# Nanobody contacts with a phosphopantetheine-binding protein

Target sequence: GYVAPEGAVEETLAAIWADLLRVERVGRHDNFFELGGHSLLAVRAVNRLASVFTIDVTLRSLFERPIMTDQAAYIEARLAISVAPSQGHREIEI

Starting nanobody: QVQLQESGGGLVQAGGSLRLSCAASGRTSGIAVIGWFRQAPGKEREFVATVGWSSGRTVYADFVKGRFTLSRDNAKNMVYLQMNSLKPEDTAVYYCGASVIDEIGGELRLVDYWGQGTQVTVSS

Modelled complex:
């Protein structure tokens, strides 16, 4: 059954998938491709994820980890905290 | 905003242990990843260890080689770094850092936050 996303990365990922797949909601254990995903949507998904998280999200990662929580964990493992603003700025003052 | 406060630093002999703590406060619901970085005099800040907020999955720098263990207590918004088998080259200011998902200009963006640092000094 449906299990709601937990934490900021899962909530963000679920929202992106739901929008692209045109479904009302995406749960922790949902599979991108079982919800109607295909190659073109997968490319769009990884591009949006790469833009939001400022990381290199590969198409292979989505095919290898199509379950929402697995993709979210992959994203979390690749997130980098900027060590210094020596190579363009990715920090935004609030 | 997210605020991070480190504690637990100090002076220790080589081979010794220290446990660093990081308290997160403010809008902690947006934290994506949180962890530890260090900066030795005259060097750039370098990655030590991070943990994914949802997954609990940890990533360690190669130089750690099993000597440090990162853990978290999400209920208390605390992250810990247990440092064992300390070496003089581990001497540095240790910073807690977090990457937080925030909405800026109608778009979701990652914003990095840093603590003020805690000094770790390992004598030979």
């Amino acid at each position: 059954g449906y299990v709601a996303p937990e934490g900021a990365v899962e909530e963000t990922l679920a929202a992106i998938w739901a929008d692209l797949l045109r479904v009302e909601r995406v749960g922790r254990h949902d599979n991108f491709f079982e919800l109607g995903g295909h190659s073109l949507l997968a490319v769009r998904a990884v591009n949006r994820l790469a833009s939001v998280f400022t990381i290199d999200v590969t198409l292979r990662s989505l095919f290898e980890r199509p379950i929402m929580t697995d993709q979210a964990a992959y994203i979390e493992a690749r997130l980098a905290i900027s060590v210094a603003p020596s190579q363009g700025h990715r920090e935004i003052e609030i | 905003q997210v605020q991070l406060q480190e504690s637990g630093g100090g002076l220790v002999q080589a081979g010794g242990s220290l446990r660093l703590s990081c308290a997160a406060s403010g809008r902690t619901s947006g934290i994506a990843v949180i962890g530890w970085f260090r900066q030795a005099p005259g060097k750039e800040r370098e990655f030590v260890a991070t943990v994914g907020w949802s997954s609990g999955r940890t990533v360690y720098a190669d130089f750690v080689k099993g000597r440090f263990t990162l853990s978290r207590d999400n209920a208390k918004n605390m992250v810990y770094l247990q440092m064992n088998s300390l070496k003089p080259e581990d001497t540095a200011v240790y910073y807690c850092g977090a990457s937080v998902i925030d909405e800026i200009g109608g778009e979701l963006r990652l914003v990095d936050y840093w603590g003020q640092g805690t000094q770790v000094t390992v004598s030979s």

The target is a phosphopantetheine-binding protein from the Rhizobium/Agrobacterium group, possibly a single domain of it. The site spans helical surface around its Val9, Phe53, Glu76 and Leu79, and continues into the loop carrying Val83. Initially, the nanobody's CDR2 hydrogen-bonds to Glu76, CDR1 rests on Leu79, CDR3 covers Ala8, Val9 and Phe53, and the framework meets Val83.

Residues are numbered sequentially along each chain, without an antibody numbering scheme, and all mutations are in the nanobody. Every structure and outcome here is computed, and none has been confirmed by experiment. Each candidate is built on and compared with the working design, the best so far.

## The loops around Glu76 and Leu79

The first candidate has serine in place of Gly52 in CDR2, and predicted affinity falls sharply. The glycine only grazes the target's Glu76, yet the serine variant has no reliable pose. The position may lack room for a side chain or need glycine's backbone freedom.

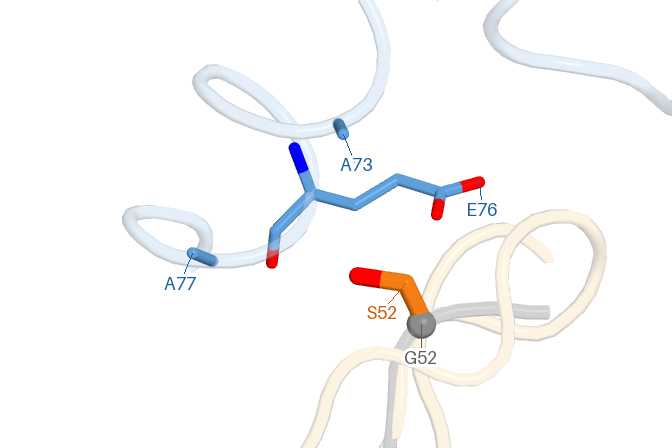
Serine (orange) in place of Gly52 (gray), laid onto the working design's pose, with target Ala73, Glu76 and Ala77 in blue. Throughout, dashed lines are the polar contacts of just the one model drawn; only those that persist from model to model count as bonds in the text.

With tyrosine in place of Ser54, also in CDR2, predicted affinity holds about level. Serine hydrogen-bonds to the target's Glu76 and Glu6 backbone and touches Glu10. Tyrosine instead lies against Gly7, in a shifted pose that also costs the nanobody's Ser55 some contacts. The ring's packing may offset the lost polar bonds.

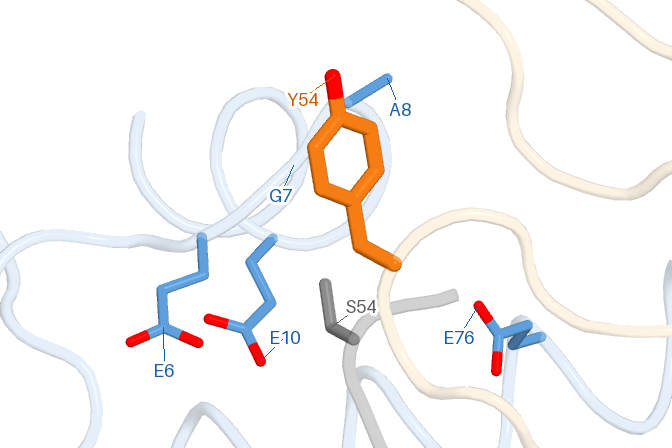
Tyrosine in place of Ser54, near target Glu6, Gly7, Glu10 and Glu76.

Valine in place of Ala32 in CDR1 brings a steep fall in predicted affinity. Alanine lightly touches the target's Val9, Glu76 and Leu79, while valine yields no dependable complex. A branched side chain is probably too bulky here.

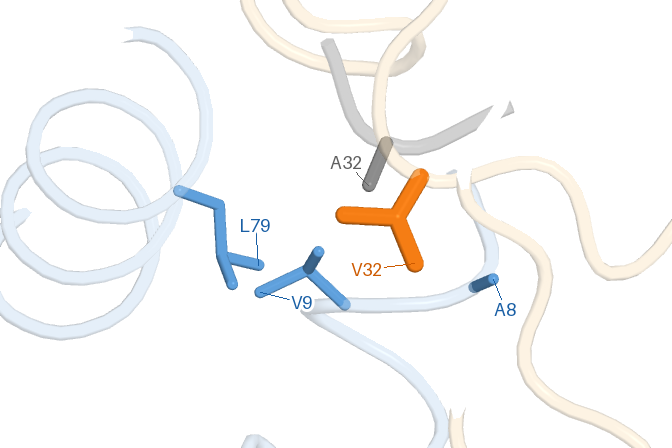
Valine in place of Ala32, near target Ala8, Val9 and Leu79.

The next candidate combines phenylalanine in place of Gly52 with serine in place of Leu110 in CDR3. Predicted affinity falls heavily, and no convincing pose emerges. Crowding at position 52 could be responsible, as could losing leucine's hydrophobic contact with the target's Phe53.

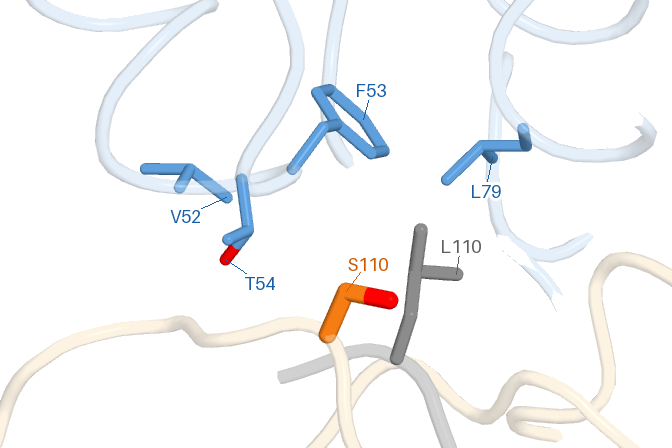
Serine in place of Leu110, near target Val52, Phe53 and Leu79.

Putting tryptophan in place of Gly97, at the base of CDR3, makes predicted affinity fall a long way. The glycine has no consistent target contact, and the variant cannot be placed reliably. So large a ring may disturb the nanobody's own packing.

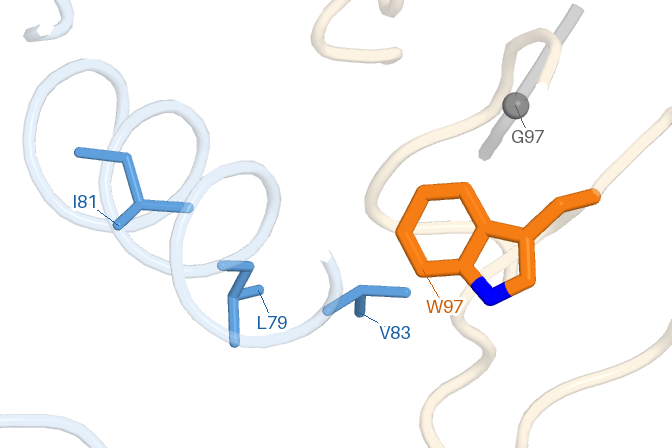
Tryptophan in place of Gly97, with target Leu79, Ile81 and Val83.

## CDR3 along the helices and the following loop

With proline in place of Leu108, predicted affinity rises sharply. Leucine only brushes the target's Thr12 and Val52, whereas proline packs against both, and the nanobody's adjacent Glu107 gains a salt bridge to target Arg48. The rigid ring plausibly holds CDR3 in a shape that fits these helices. Although Ser54 loses several contacts in CDR2, this becomes the working design.

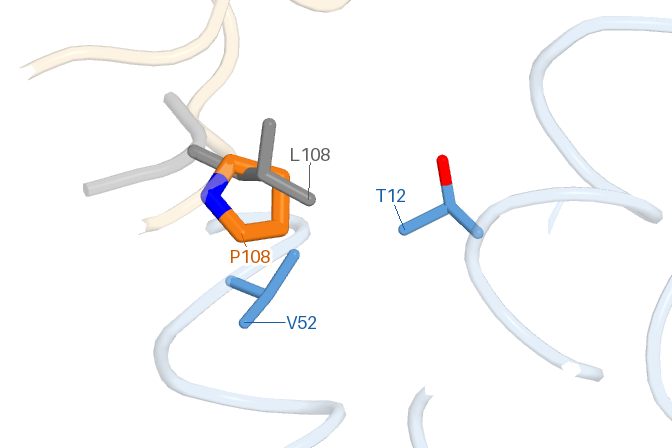
Proline in place of Leu108, beside target Thr12 and Val52.

Lysine in place of Ser99 follows, and predicted affinity rises again. Serine makes no lasting contact, but lysine lies along the target's Leu79 and hydrogen-bonds to Ser82, apparently putting both its long carbon chain and its amine to use. As the pose adjusts, the nanobody's Thr50 bonds to the backbone of target Ala80, and Leu110 pairs its backbone with that of target Val52. The lysine is carried forward.

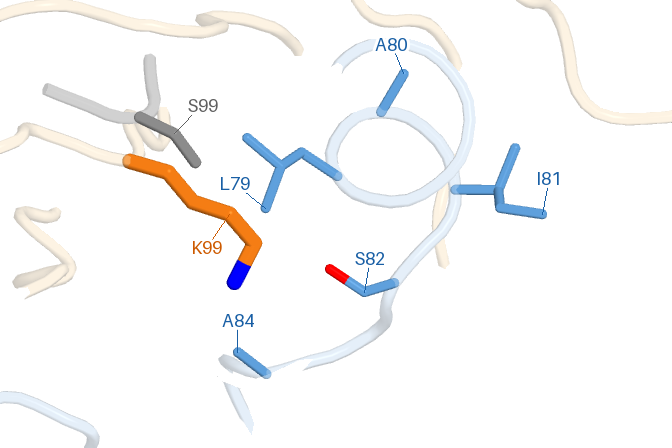
Lysine in place of Ser99, beside target Leu79, Ala80 and Ser82.

Histidine in place of Tyr113 leaves predicted affinity essentially unchanged. Tyrosine's contact with Arg90 in the target's tail disappears, while the nanobody's Lys99 and Leu110 gain packing on target Ser82 and Leu79, respectively. The tail contact seems dispensable, but the working design keeps tyrosine.

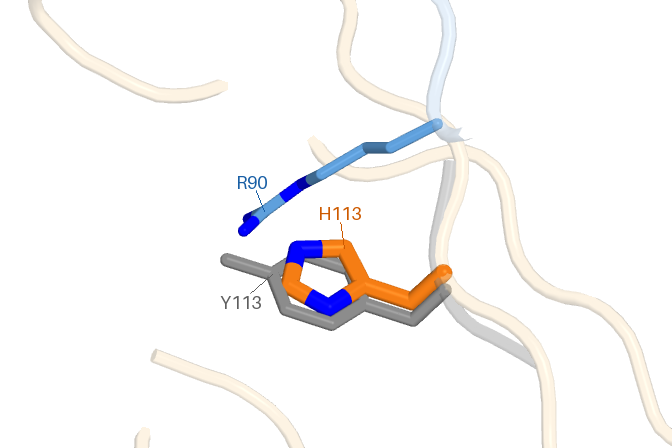
Histidine in place of Tyr113, with target Arg90.

## CDR2 and the helix from Ala73 to Ala80

For aspartate in place of Ser55, predicted affinity falls steeply. Serine hydrogen-bonds to the target's Glu76, whereas aspartate sets a negative charge against it. The nanobody's Arg57 also loses its salt bridge to Glu76 and its packing on Ala73. Repulsion is the likely cause, and a regained bond from Ser54 to Glu76 does not make up for it.

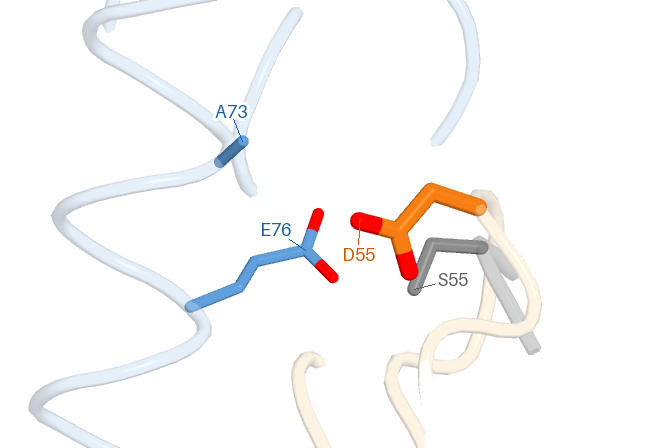
Aspartate in place of Ser55, near target Ala73 and Glu76.

A candidate with leucine in place of Val59 in CDR2 and glutamate in place of Asp112 in CDR3 shows little change in predicted affinity. Leucine meets the target's Ala80 more loosely than valine, and glutamate loses aspartate's faint contacts with Ala84 and Arg90. The nanobody's Thr50 drops its bond to Ala80, perhaps balanced by Leu110 reaching target Leu79. Neither mutation is kept.

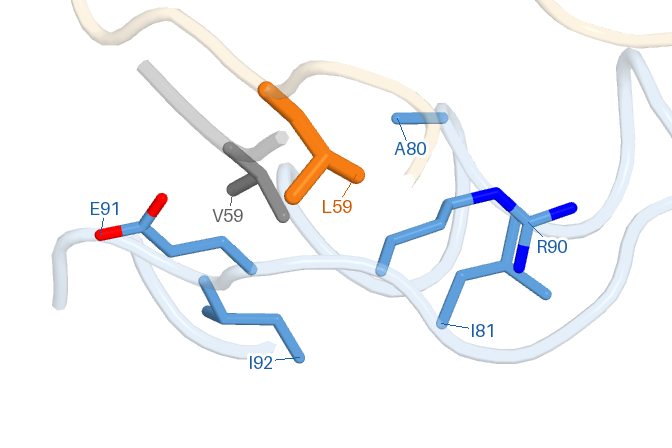
Leucine in place of Val59, near target Ala80 and Ile81.

Asparagine in place of Gly52, together with glycine in place of Ile101 in CDR3, causes a large fall in predicted affinity. No credible pose remains. Position 52 again gains a side chain, while position 101 loses the one covering the target's Ala8, Val9 and Phe53. Either could suffice.

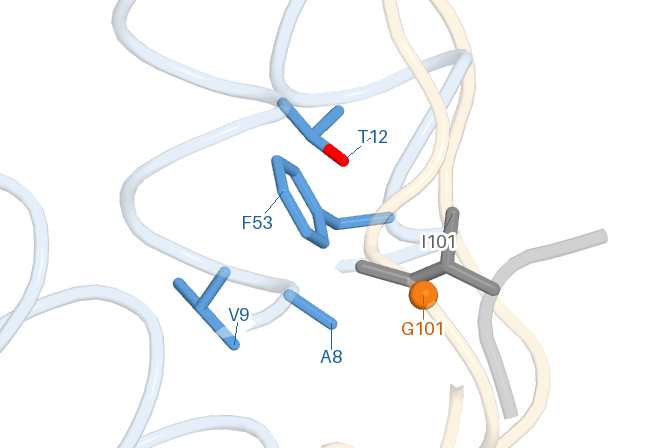
Glycine in place of Ile101, laid onto the working design's pose, near target Ala8, Val9, Thr12 and Phe53.

Predicted affinity falls with threonine in place of Ser55 and serine in place of Arg109 in CDR3. Threonine keeps the hydrogen bond to the target's Glu76 and adds packing, but the pose shifts and the nanobody's Arg57 leaves target Ala73. Position 109 loses a slight contact with target Val52. The extra methyl group may fit poorly, though the two mutations cannot be separated.

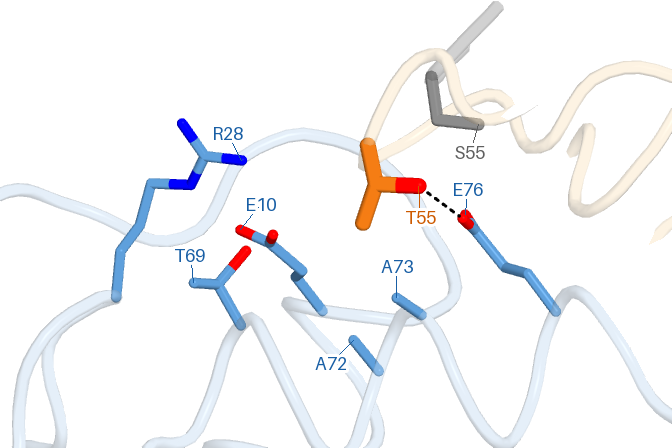
Threonine in place of Ser55, near target Ala73 and Glu76.

## CDR1 and the loops beside it

When phenylalanine stands in place of Val33, predicted affinity falls far. Valine sits on the target's Leu79 and Ala80, and the ring reaches Glu76 as well. However, the pose moves, and the nanobody's Thr50, Arg57 and Lys99 lose their packing on Ala80, Ala73 and Leu79, respectively. The larger side chain seems to wedge its neighbors off the helix.

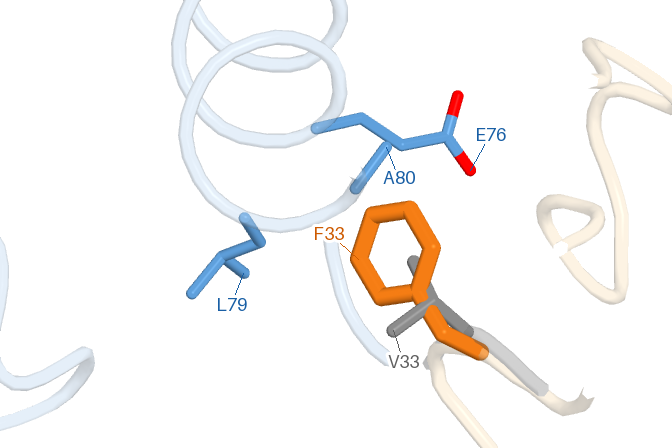
Phenylalanine in place of Val33, against target Glu76, Leu79 and Ala80.

Threonine in place of Ser29 makes no appreciable difference to predicted affinity. Both residues merely skim the target's Ala8, as suits a peripheral position. The nanobody's Lys99 gains packing on target Ser82, but the working design stays as it is.

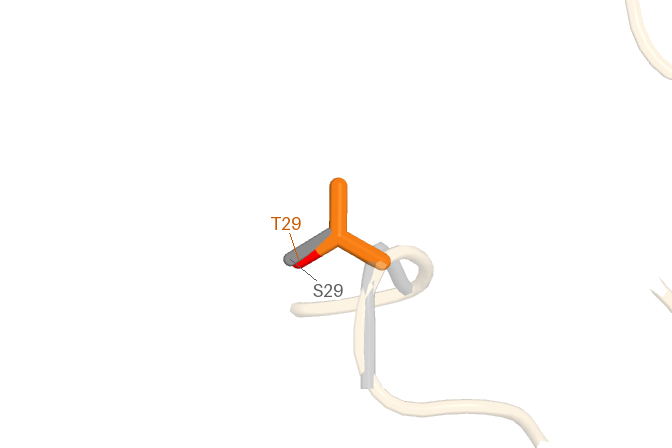
Threonine in place of Ser29, with no target residue close enough to draw.

In CDR3, tyrosine in place of Ile101 is paired with isoleucine in place of Leu110, and predicted affinity falls substantially. Tyrosine meets the target's Thr12 but abandons Ala8, Val9 and Phe53. Isoleucine packs on Phe53 and Leu79 but lacks the backbone bond to Val52. In the shifted pose, the nanobody's Pro108 leaves Thr12 and Val59 leaves Ala80. Shape probably matters as much as hydrophobicity here, although neither mutation is tested alone.

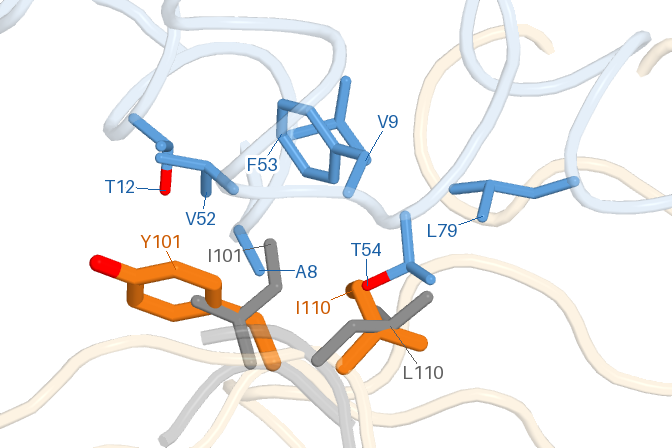
Tyrosine in place of Ile101 and isoleucine in place of Leu110, near target Val9, Thr12, Val52 and Phe53.

Valine in place of Thr50 in CDR2 makes predicted affinity fall. Nearly the same shape as threonine, it still packs on the target's Ala80 but cannot hydrogen-bond to its backbone. This points to a useful hydroxyl, though the nanobody's Arg57 also loses its salt bridge to target Glu76.

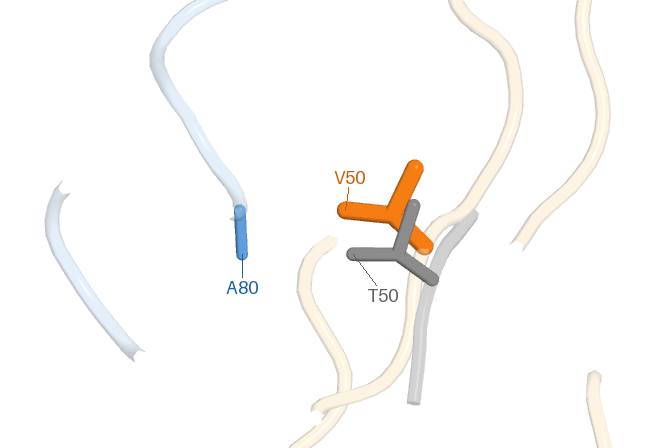
Valine in place of Thr50, beside target Ala80.

With leucine in place of Ile31 in CDR1 and glutamine in place of Asp112, predicted affinity rises. Position 31 still only grazes the target's Ala8, while position 112 trades a faint contact with Arg90 for one with Ser82 and stays near Ala84. The nanobody's Lys99 gains packing and a backbone hydrogen bond at Ser82, and Leu110 reaches target Leu79. Since the earlier glutamate candidate brought no gain, removing the negative charge may help, but neither mutation can be credited alone. Both are kept.

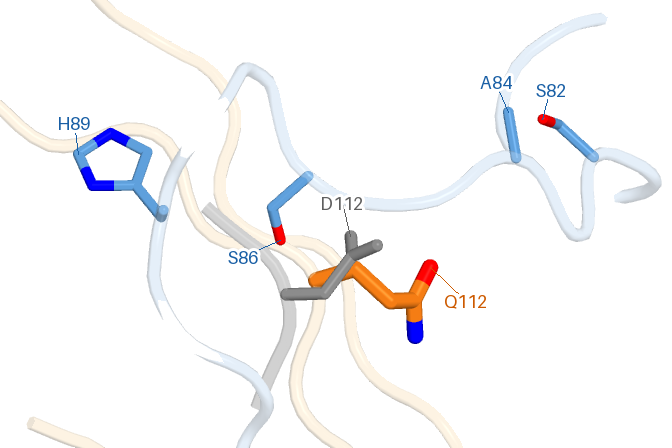
Glutamine in place of Asp112, near target Ser82 and Ala84.

## The whole interface

This candidate is the best overall, carrying Leu31, Lys99, Pro108 and Gln112. Its modelled interface is confident, and its predicted affinity is far above that of the starting nanobody.

Final nanobody: QVQLQESGGGLVQAGGSLRLSCAASGRTSGLAVIGWFRQAPGKEREFVATVGWSSGRTVYADFVKGRFTLSRDNAKNMVYLQMNSLKPEDTAVYYCGAKVIDEIGGEPRLVQYWGQGTQVTVSS

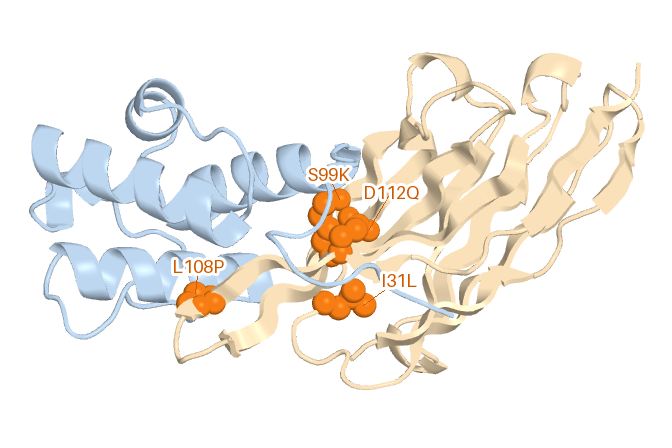
The final complex, with the target pale blue, the nanobody pale orange and the mutated side chains as orange spheres.

The predictions favor a CDR3 that fits the target's hydrophobic patch closely: aliphatic Ile101 over Ala8, Val9, Thr12 and Phe53, rigid Pro108 on Thr12 and Val52, and Leu110 against Phe53 and Leu79, with its backbone bonded to Val52. At the edges, they favor acidic Glu107 opposite the target's Arg48, and a long hydrogen-bond donor, Lys99, reaching the backbone of Leu79 and Ser82.

Around the target's Ala80, the modelled preference is for compact side chains, namely Val33 and the hydroxyl-bearing Thr50, supported by Val59 and Phe47. Small, neutral Ser55 suits the target's Glu76, while framework Phe37, Arg45 and Trp114 enclose its Val83.

The predictions argue against a negative charge facing Glu76, any side chain at nanobody position 52, and added bulk at 32, 33 or 97. Nanobody positions 29, 54 and 113 appear more forgiving.